Side-chain swaps in a minibinder against HARBI1

Target, the putative nuclease HARBI1: MQLCNADDFGISQQTAGRVISQTLDALATPAFLGRYIKFPRIQAEIQEKQADFREIANFPGIVGVIDGTHVRIVAPIEYEAEYVNRKNYHSLNIQVVFDAQYRILDVVARWPGSVHDSRIWNECGLKRKFERGVIPGGCHLLGDSGYPCQPWLLTPYLQPRNVAQEAYNRAHKRTRLVVERGGFMFCMARFE

Starting binder: MSIEKMRKILKKLEKEIGKDTDAVKSLRELLEILENNPYITKSDPTYKKIEFLFGIFKSIFKN

Modelled complex:
């Protein structure tokens, strides 16, 4: 039902935008995330996820793909400039980790759109779990070149110098693209 | 996903984490917005954002 004039569509869109922001705030709540999203720590569960990833492109040791996506928001009243991303719109930069069956293993949904993926990763709790040894050794995440290369976070070679590095990059890209496509189908929509 | 599928997801979330949690209340409001505004079709960016949010919450409670 239209509310009263030619602006009814715009008013409904503004209301939806506000409630979308509230929903993102709820998702960003640490108590909620800590209660309902569990990164695997049991060896058998980890091995199952690694086997699933190996089926994609024979990439060993992978338990998840990390990706950042921007969700457009209404310009906030406070700190508006922090929310403007590289494409000049207001957003949150949401970090999600997927397994090969497109299950979410971790979410960070509190960062303004101007914040680079590398900073979000560097300050997230999942990185600390890897650093503290809470997660068994031999586990890796795949990330694009926007992430720091670390023992637990593998990124592509920017300038592969031999056949092995080229093969690594192909397997890396294929594994990421399969998970990216699946994320679009199940829960991770890319807002362009 | 359809509005009907979103409704099923919401009912499951209500049972799993409670009707009065901030997440469930905001998702319910988003669903009501879509139900009351049929001009917001599946191709609309707003619909796609709501779809994404329902997908995220569904995936969280798949396990």
């Amino acid at each position: 039902m239209q509310l009263c004039n030619a602006d009814d569509f715009g008013i409904s869109q503004q209301t939806a935008g506000r409630v979308i922001s509230q929903t993102l705030d709820a998702l960003a709540t640490p108590a909620f995330l800590g209660r309902y999203i569990k990164f695997p720590r049991i060896q058998a569960e980890i091995q199952e996820k690694q086997a699933d990833f190996r089926e994609i492109a024979n990439f060993p040791g992978i338990v998840g793909v990390i990706d950042g996506t921007h969700v457009r928001i209404v310009a906030p009243i406070e700190y508006e400039a922090e929310y403007v991303n590289r494409k000049n719109y207001h957003s949150l930069n949401i970090q999600v980790v997927f397994d090969a069956q497109y299950r979410i293993l971790d979410v960070v949904a509190r960062w303004p759109g101007s914040v680079h993926d590398s900073r979000i990763w560097n300050e997230c709790g999942l990185k600390r779990k890897f650093e503290r040894g809470v997660i068994p050794g031999g586990c890796h995440l795949l990330g694009d070149s926007g992430y720091p290369c670390q023992p637990w976070l593998l990124t592509p070679y920017l300038q592969p110098r031999n056949v092995a590095q080229e093969a690594y990059n192909r397997a890396h890209k294929r594994t990421r693209l399969v998970v990216e496509r699946g994320g679009f189908m199940f829960c991770m929509a890319r807002f362009e | 996903m359809s509005i009907e599928k979103m409704r099923k997801i919401l009912k499951k979330l209500e049972k799993e984490i409670g009707k009065d949690t901030d997440a469930v209340k905001s998702l319910r409001e988003l669903l009501e917005i879509l139900e009351n505004n049929p001009y917001i079709t599946k191709s609309d960016p707003t619909y796609k954002k709501i779809e994404f949010l329902f997908g995220i919450f569904k995936s969280i409670f798949k396990n």

All structures and effects of swaps are computed predictions, not measurements.

Does Ile33→Asn, in helix 2 of the starting binder, reduce its predicted hold on the target?

Prediction: Yes, greatly. Ile33 rests against target Thr15 and Ala16, whereas the Asn design cannot be placed reliably. A polar amide probably makes a poor substitute for that hydrophobic contact. The start remains the working design.

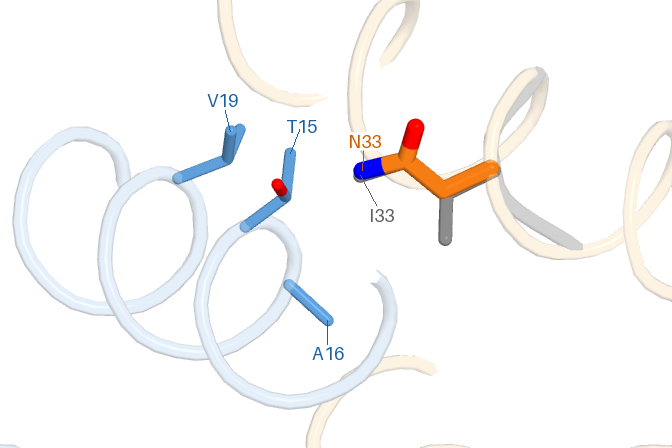
Ile33→Asn overlaid on the earlier pose, with the old side chain gray, the new one orange, and target Thr15, Ala16 and Val19 blue. Dashes in these pictures mark polar contacts in a single prediction; the text goes by what most predictions agree on, which may be fewer bonds.

Does the design with Asp44→Gln and Phe57→Val lose or gain predicted affinity?

Prediction: It loses affinity and is set aside. Loop residue Asp44 only grazes target Phe9 and Gln13, while Phe57 in helix 3 lies against target Thr23, Leu27 and Phe32. Afterwards the binder's placement is uncertain. Losing the ring is a plausible cause, but neither swap is tested alone.

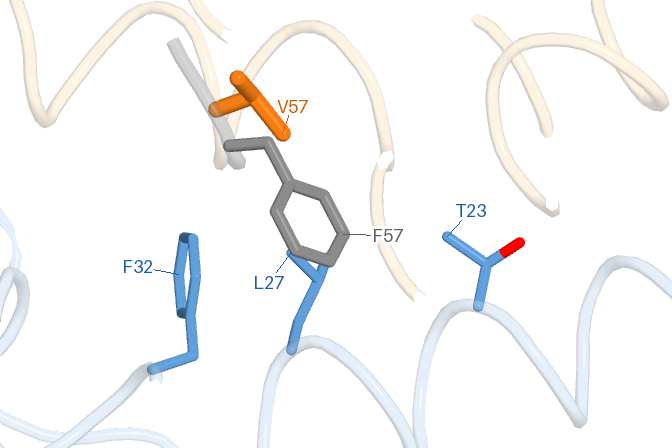
Phe57→Val with target Thr23, Leu27 and Phe32.

How does Leu53→Tyr, in helix 3, compare with the working design in modelled affinity?

Prediction: It falls short. Leu53 fits among target Ile20, Thr23 and Leu24, and Tyr yields no dependable pose. This largely nonpolar patch may lack room for a ring and its hydroxyl. Leu stays.

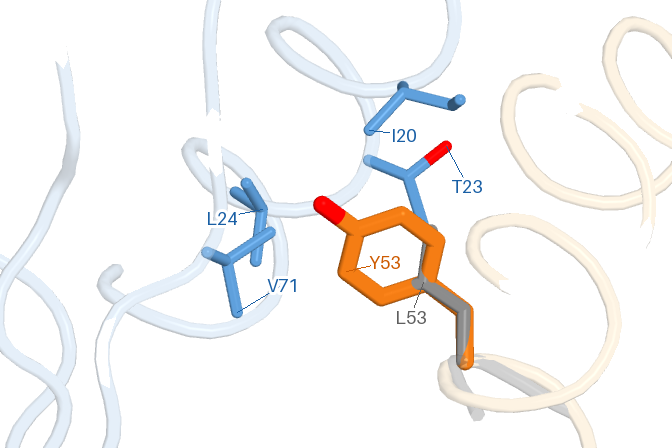
Leu53→Tyr overlaid on the earlier pose, with target Ile20, Thr23 and Leu24.

Good or bad for predicted binding: Tyr39→Lys, in the loop after helix 2?

Prediction: Very good. Tyr39 touches target Phe9 and hydrogen-bonds to target Ser12; Lys keeps only the Phe9 contact. A flexible, charged side chain may suit this loop better, but the contacts do not explain the gain. Lys39 joins the working design.

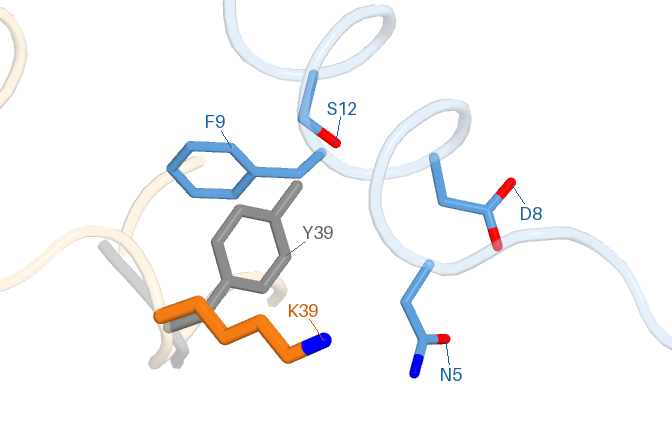
Tyr39→Lys with target Asn5, Asp8, Phe9 and Ser12.

Is Asp22→Pro with Lys58→Tyr expected to enhance affinity, reduce it or leave it alone?

Prediction: Enhance it. Position 22 in helix 2 only brushes target Ala26, before and after. In helix 3, Lys58 has no lasting partner, while Tyr meets target Phe191. Aromatic packing or a stiffer backbone from proline could help, but their shares cannot be separated. Both are carried forward.

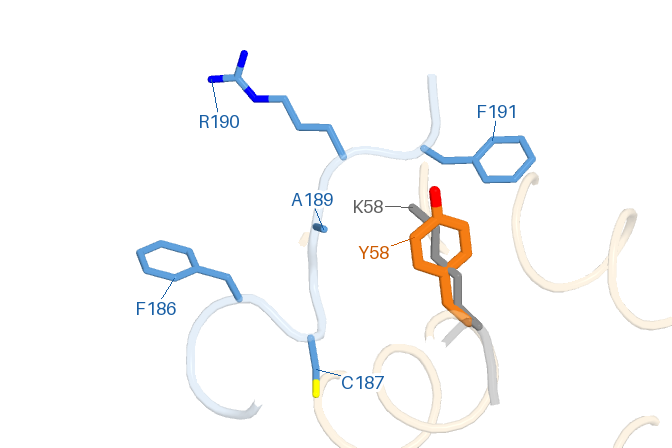
Lys58→Tyr with target Phe186, Arg190 and Phe191.

If Leu27→His and Tyr58→Leu were made, would modelled binding suffer?

Prediction: Yes, severely. Binder Leu27, in helix 2, touches target Thr23; His keeps that contact and adds target Leu27. Position 58 trades target Phe191 for Phe186, and binder Phe52, Ile56 and Phe57 each lose some packing, although helix 2 gains some. A polar ring in a nonpolar seam may be costly, as may losing Tyr. Neither swap is kept.

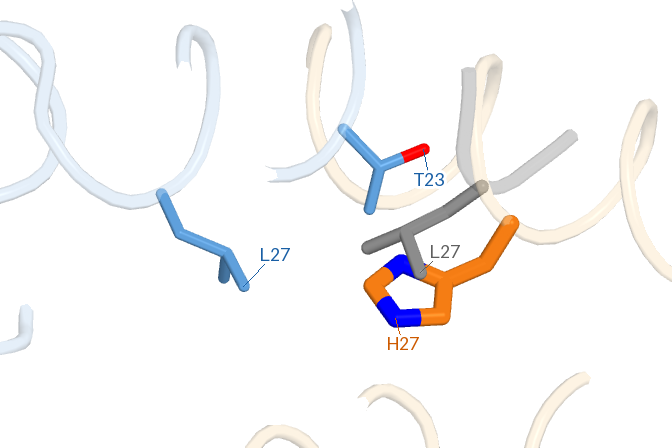
Binder Leu27→His with target Thr23 and Leu27.

Does the loop swap Ile40→Val loosen the binder's predicted hold?

Prediction: No, the hold is about the same. Both branched side chains lean on target Phe9, so the smaller seems sufficient. Elsewhere, hydrogen bonds to target Gln13 disappear while contacts with target Phe191 form. The working design keeps Ile.

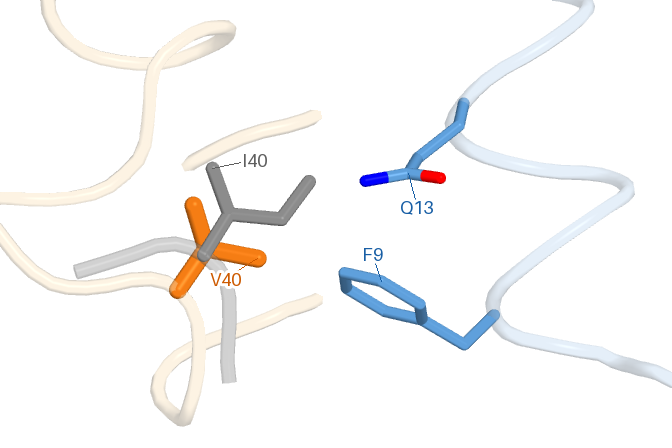
Ile40→Val with target Phe9 and Gln13.

Is computed affinity lost or gained with Lys49→Phe, in helix 3?

Prediction: Lost, by a wide margin. Lys49 stretches along target Ile20, Val71 and Arg72, and with Phe no convincing complex emerges. A rigid ring probably cannot follow the path of a slender, flexible chain. Lys stays.

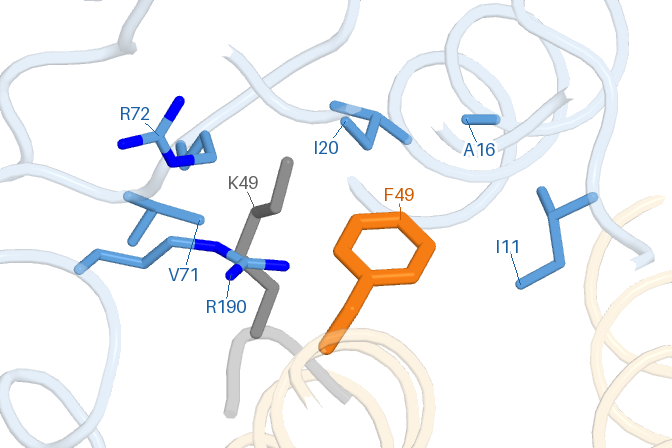
Lys49→Phe with target Ile20, Val71 and Arg72.

How does Ile56→Tyr, also in helix 3, measure up to the working design in predicted affinity?

Prediction: It falls far short. Ile56 nestles against target Leu27 and Ile104, while the Tyr design has no trustworthy placement. Tyr is probably too long and polar for this aliphatic patch, and the swap is dropped.

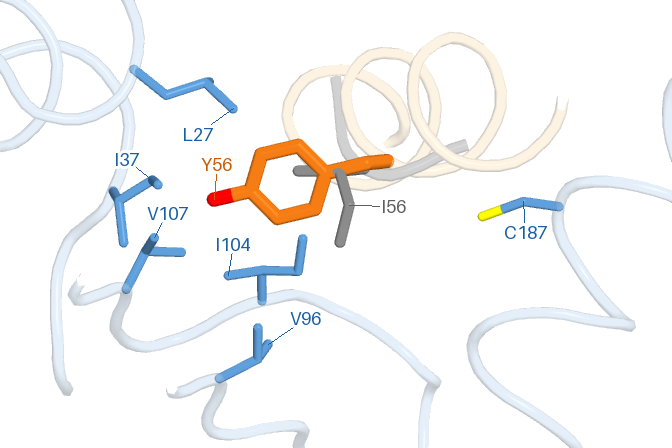
Ile56→Tyr with target Leu27, Val96 and Ile104.

Good or bad for computed binding: Lys8→Arg, in helix 1?

Prediction: Neither. Both side chains are positive and neither stays in touch with the target, which probably explains why so little changes. Lys8 remains.

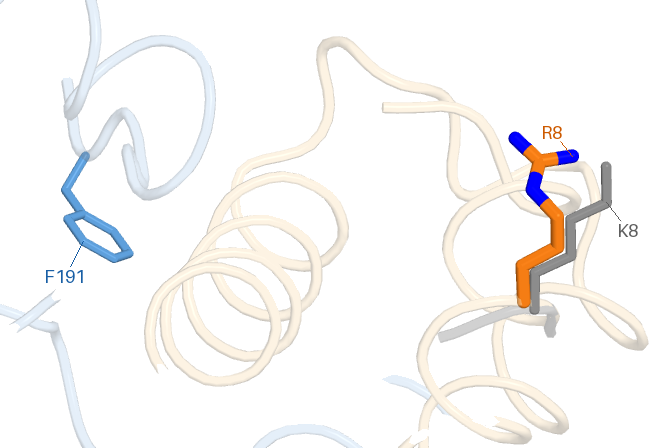
Lys8→Arg with target Phe191.

Is Ser59→Ile, in helix 3, predicted to be affinity-enhancing, affinity-reducing or neutral?

Prediction: Strongly affinity-reducing. Ser59 sits against target Ile104, and Ile adds target Phe186. However, binder Ser26 loses its hydrogen bond to target Thr23, and binder Phe52 and Ile60 part from target Thr69 and Phe32, respectively. The extra bulk seems to shift the binder, so a local gain costs contacts farther away. Ser stays.

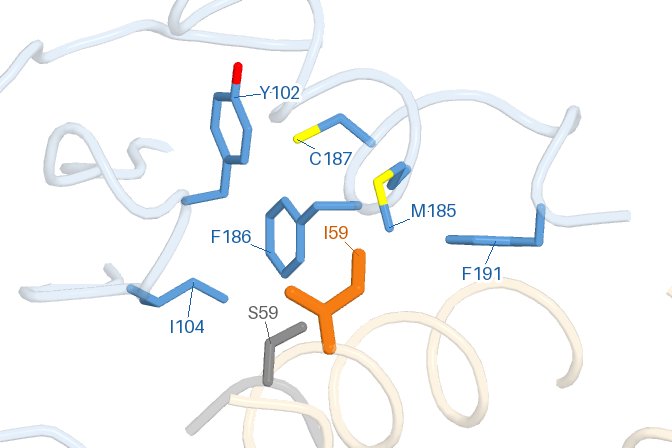
Ser59→Ile with target Ile104 and Phe186.

Would predicted binding suffer with Phe61→Val, at the end of helix 3?

Prediction: No, it would improve. Val reaches target Phe32 and Tyr36, as Phe does. Binder Phe57 gains target Ala26, and binder Asn63 hydrogen-bonds to the backbone of target Ile104, though binder Ile60 and Lys62 give up contacts. The smaller side chain may let the helix end settle more comfortably. Val61 enters the working design.

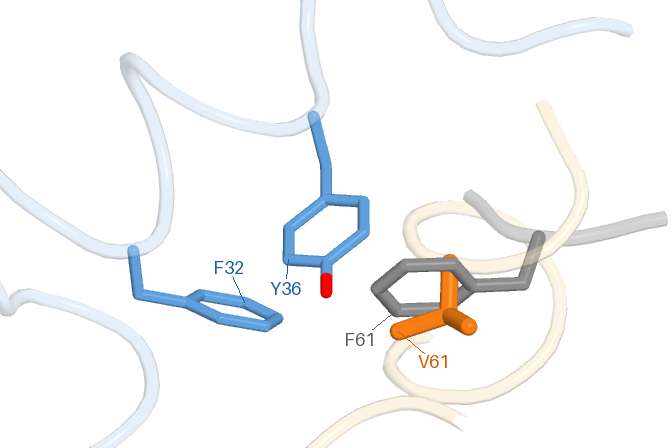
Phe61→Val with target Phe32 and Tyr36.

Do Leu53→Ile and Tyr58→Thr together reduce the modelled hold?

Prediction: Yes, sharply. Ile53 retains target Ile20, Thr23 and Leu24, and Thr58 contacts target Phe191, which Tyr58 now only skims. Elsewhere, the hydrogen bond to target Thr23 is lost and binder Lys49 nears the like charge of target Arg72. Both new residues branch close to the backbone, which could disturb helix 3, but neither can be blamed alone. Both are dropped.

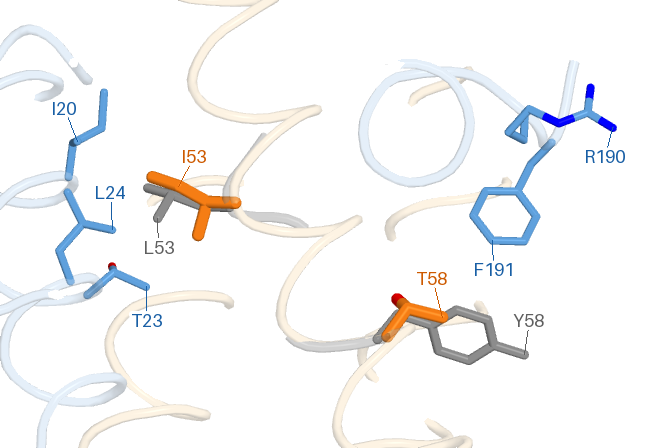
Leu53→Ile and Tyr58→Thr with target Ile20, Thr23, Leu24 and Phe191.

Does Lys49→Arg lose or gain predicted affinity relative to the working design?

Prediction: Neither, to any clear degree. Arg preserves the contacts with target Ile20 and Val71 and adds target Arg72. Unlike Phe, it is long, flexible and charged, so it probably fills the same role as Lys, which is retained.

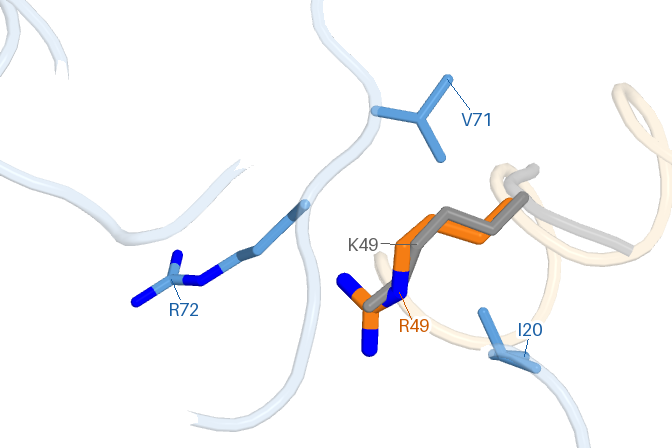
Lys49→Arg with target Ile20, Val71 and Arg72.

How does Ile60→Met, in helix 3, compare with the working design in expected affinity?

Prediction: It falls far behind. Ile60 lies against target Phe32, Tyr36 and Ile37. Met also reaches target Leu33, but binder Phe57 loses target Ala26 and binder Val61 loses target Phe32. The longer chain may displace its neighbours, suggesting that shape matters as well as hydrophobicity. Ile stays.

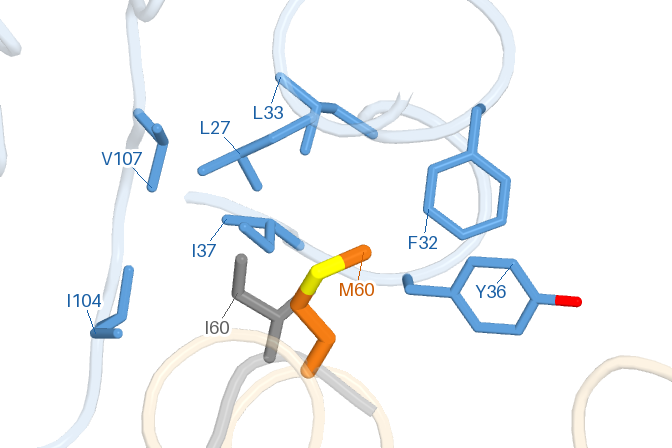
Ile60→Met with target Phe32, Leu33, Tyr36 and Ile37.

Good or bad for modelled binding: Thr46→Tyr, early in helix 3?

Prediction: Very bad. Thr46 hydrogen-bonds to target Gln13, whereas Tyr spreads over target Gln13, Ala16 and Ile20 without that bond. Binder Asp44 also loses its bond to Gln13, and binder Lys49 approaches the positive target Arg72. The added packing apparently cannot repay these polar costs. Thr stays.

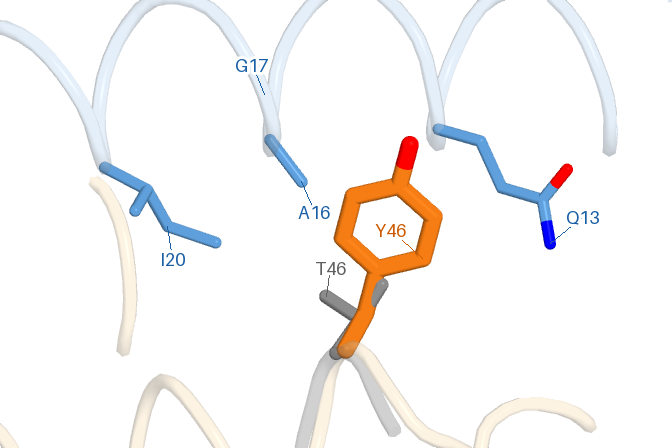
Thr46→Tyr with target Gln13, Ala16 and Ile20.

The best design overall carries Asp22→Pro, Tyr39→Lys, Lys58→Tyr and Phe61→Val. Its interface is confidently modelled, and its predicted binding is far better than the starting binder's.

Final binder: MSIEKMRKILKKLEKEIGKDTPAVKSLRELLEILENNPKITKSDPTYKKIEFLFGIFYSIVKN

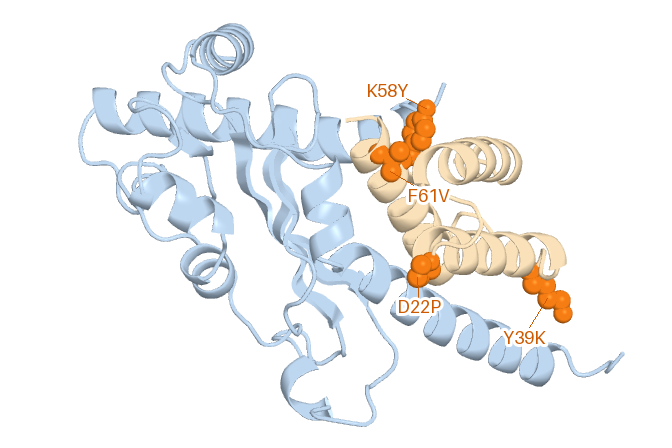
The final complex, with the target pale blue, the binder pale orange and the swapped side chains as orange spheres.

Against this target, the predictions favor a closely fitted hydrophobic face. Binder Leu27, Leu30 and Ile33 in helix 2 cover the target helix from Thr15 to Thr23. Binder Leu53, Ile56, Phe57 and Ile60 in helix 3 cover a surface that includes target Ile20, Leu24, Leu27, Phe32, Tyr36 and Ile104. Around this core they favor Lys at 39, Lys or Arg at 49, Ile or Val at 40, small Ser at 59, compact Val at 61, and Pro22 with Tyr58 as a pair. They also tend to favor keeping the hydrogen bonds from binder Ser26 and Thr46 to target Thr23 and Gln13, although one design sheds the Gln13 bonds at no clear cost. They disfavor polar Asn at 33, aromatic rings at 46, 49, 53 or 56, and longer side chains at 59 or 60, even where these add local contacts.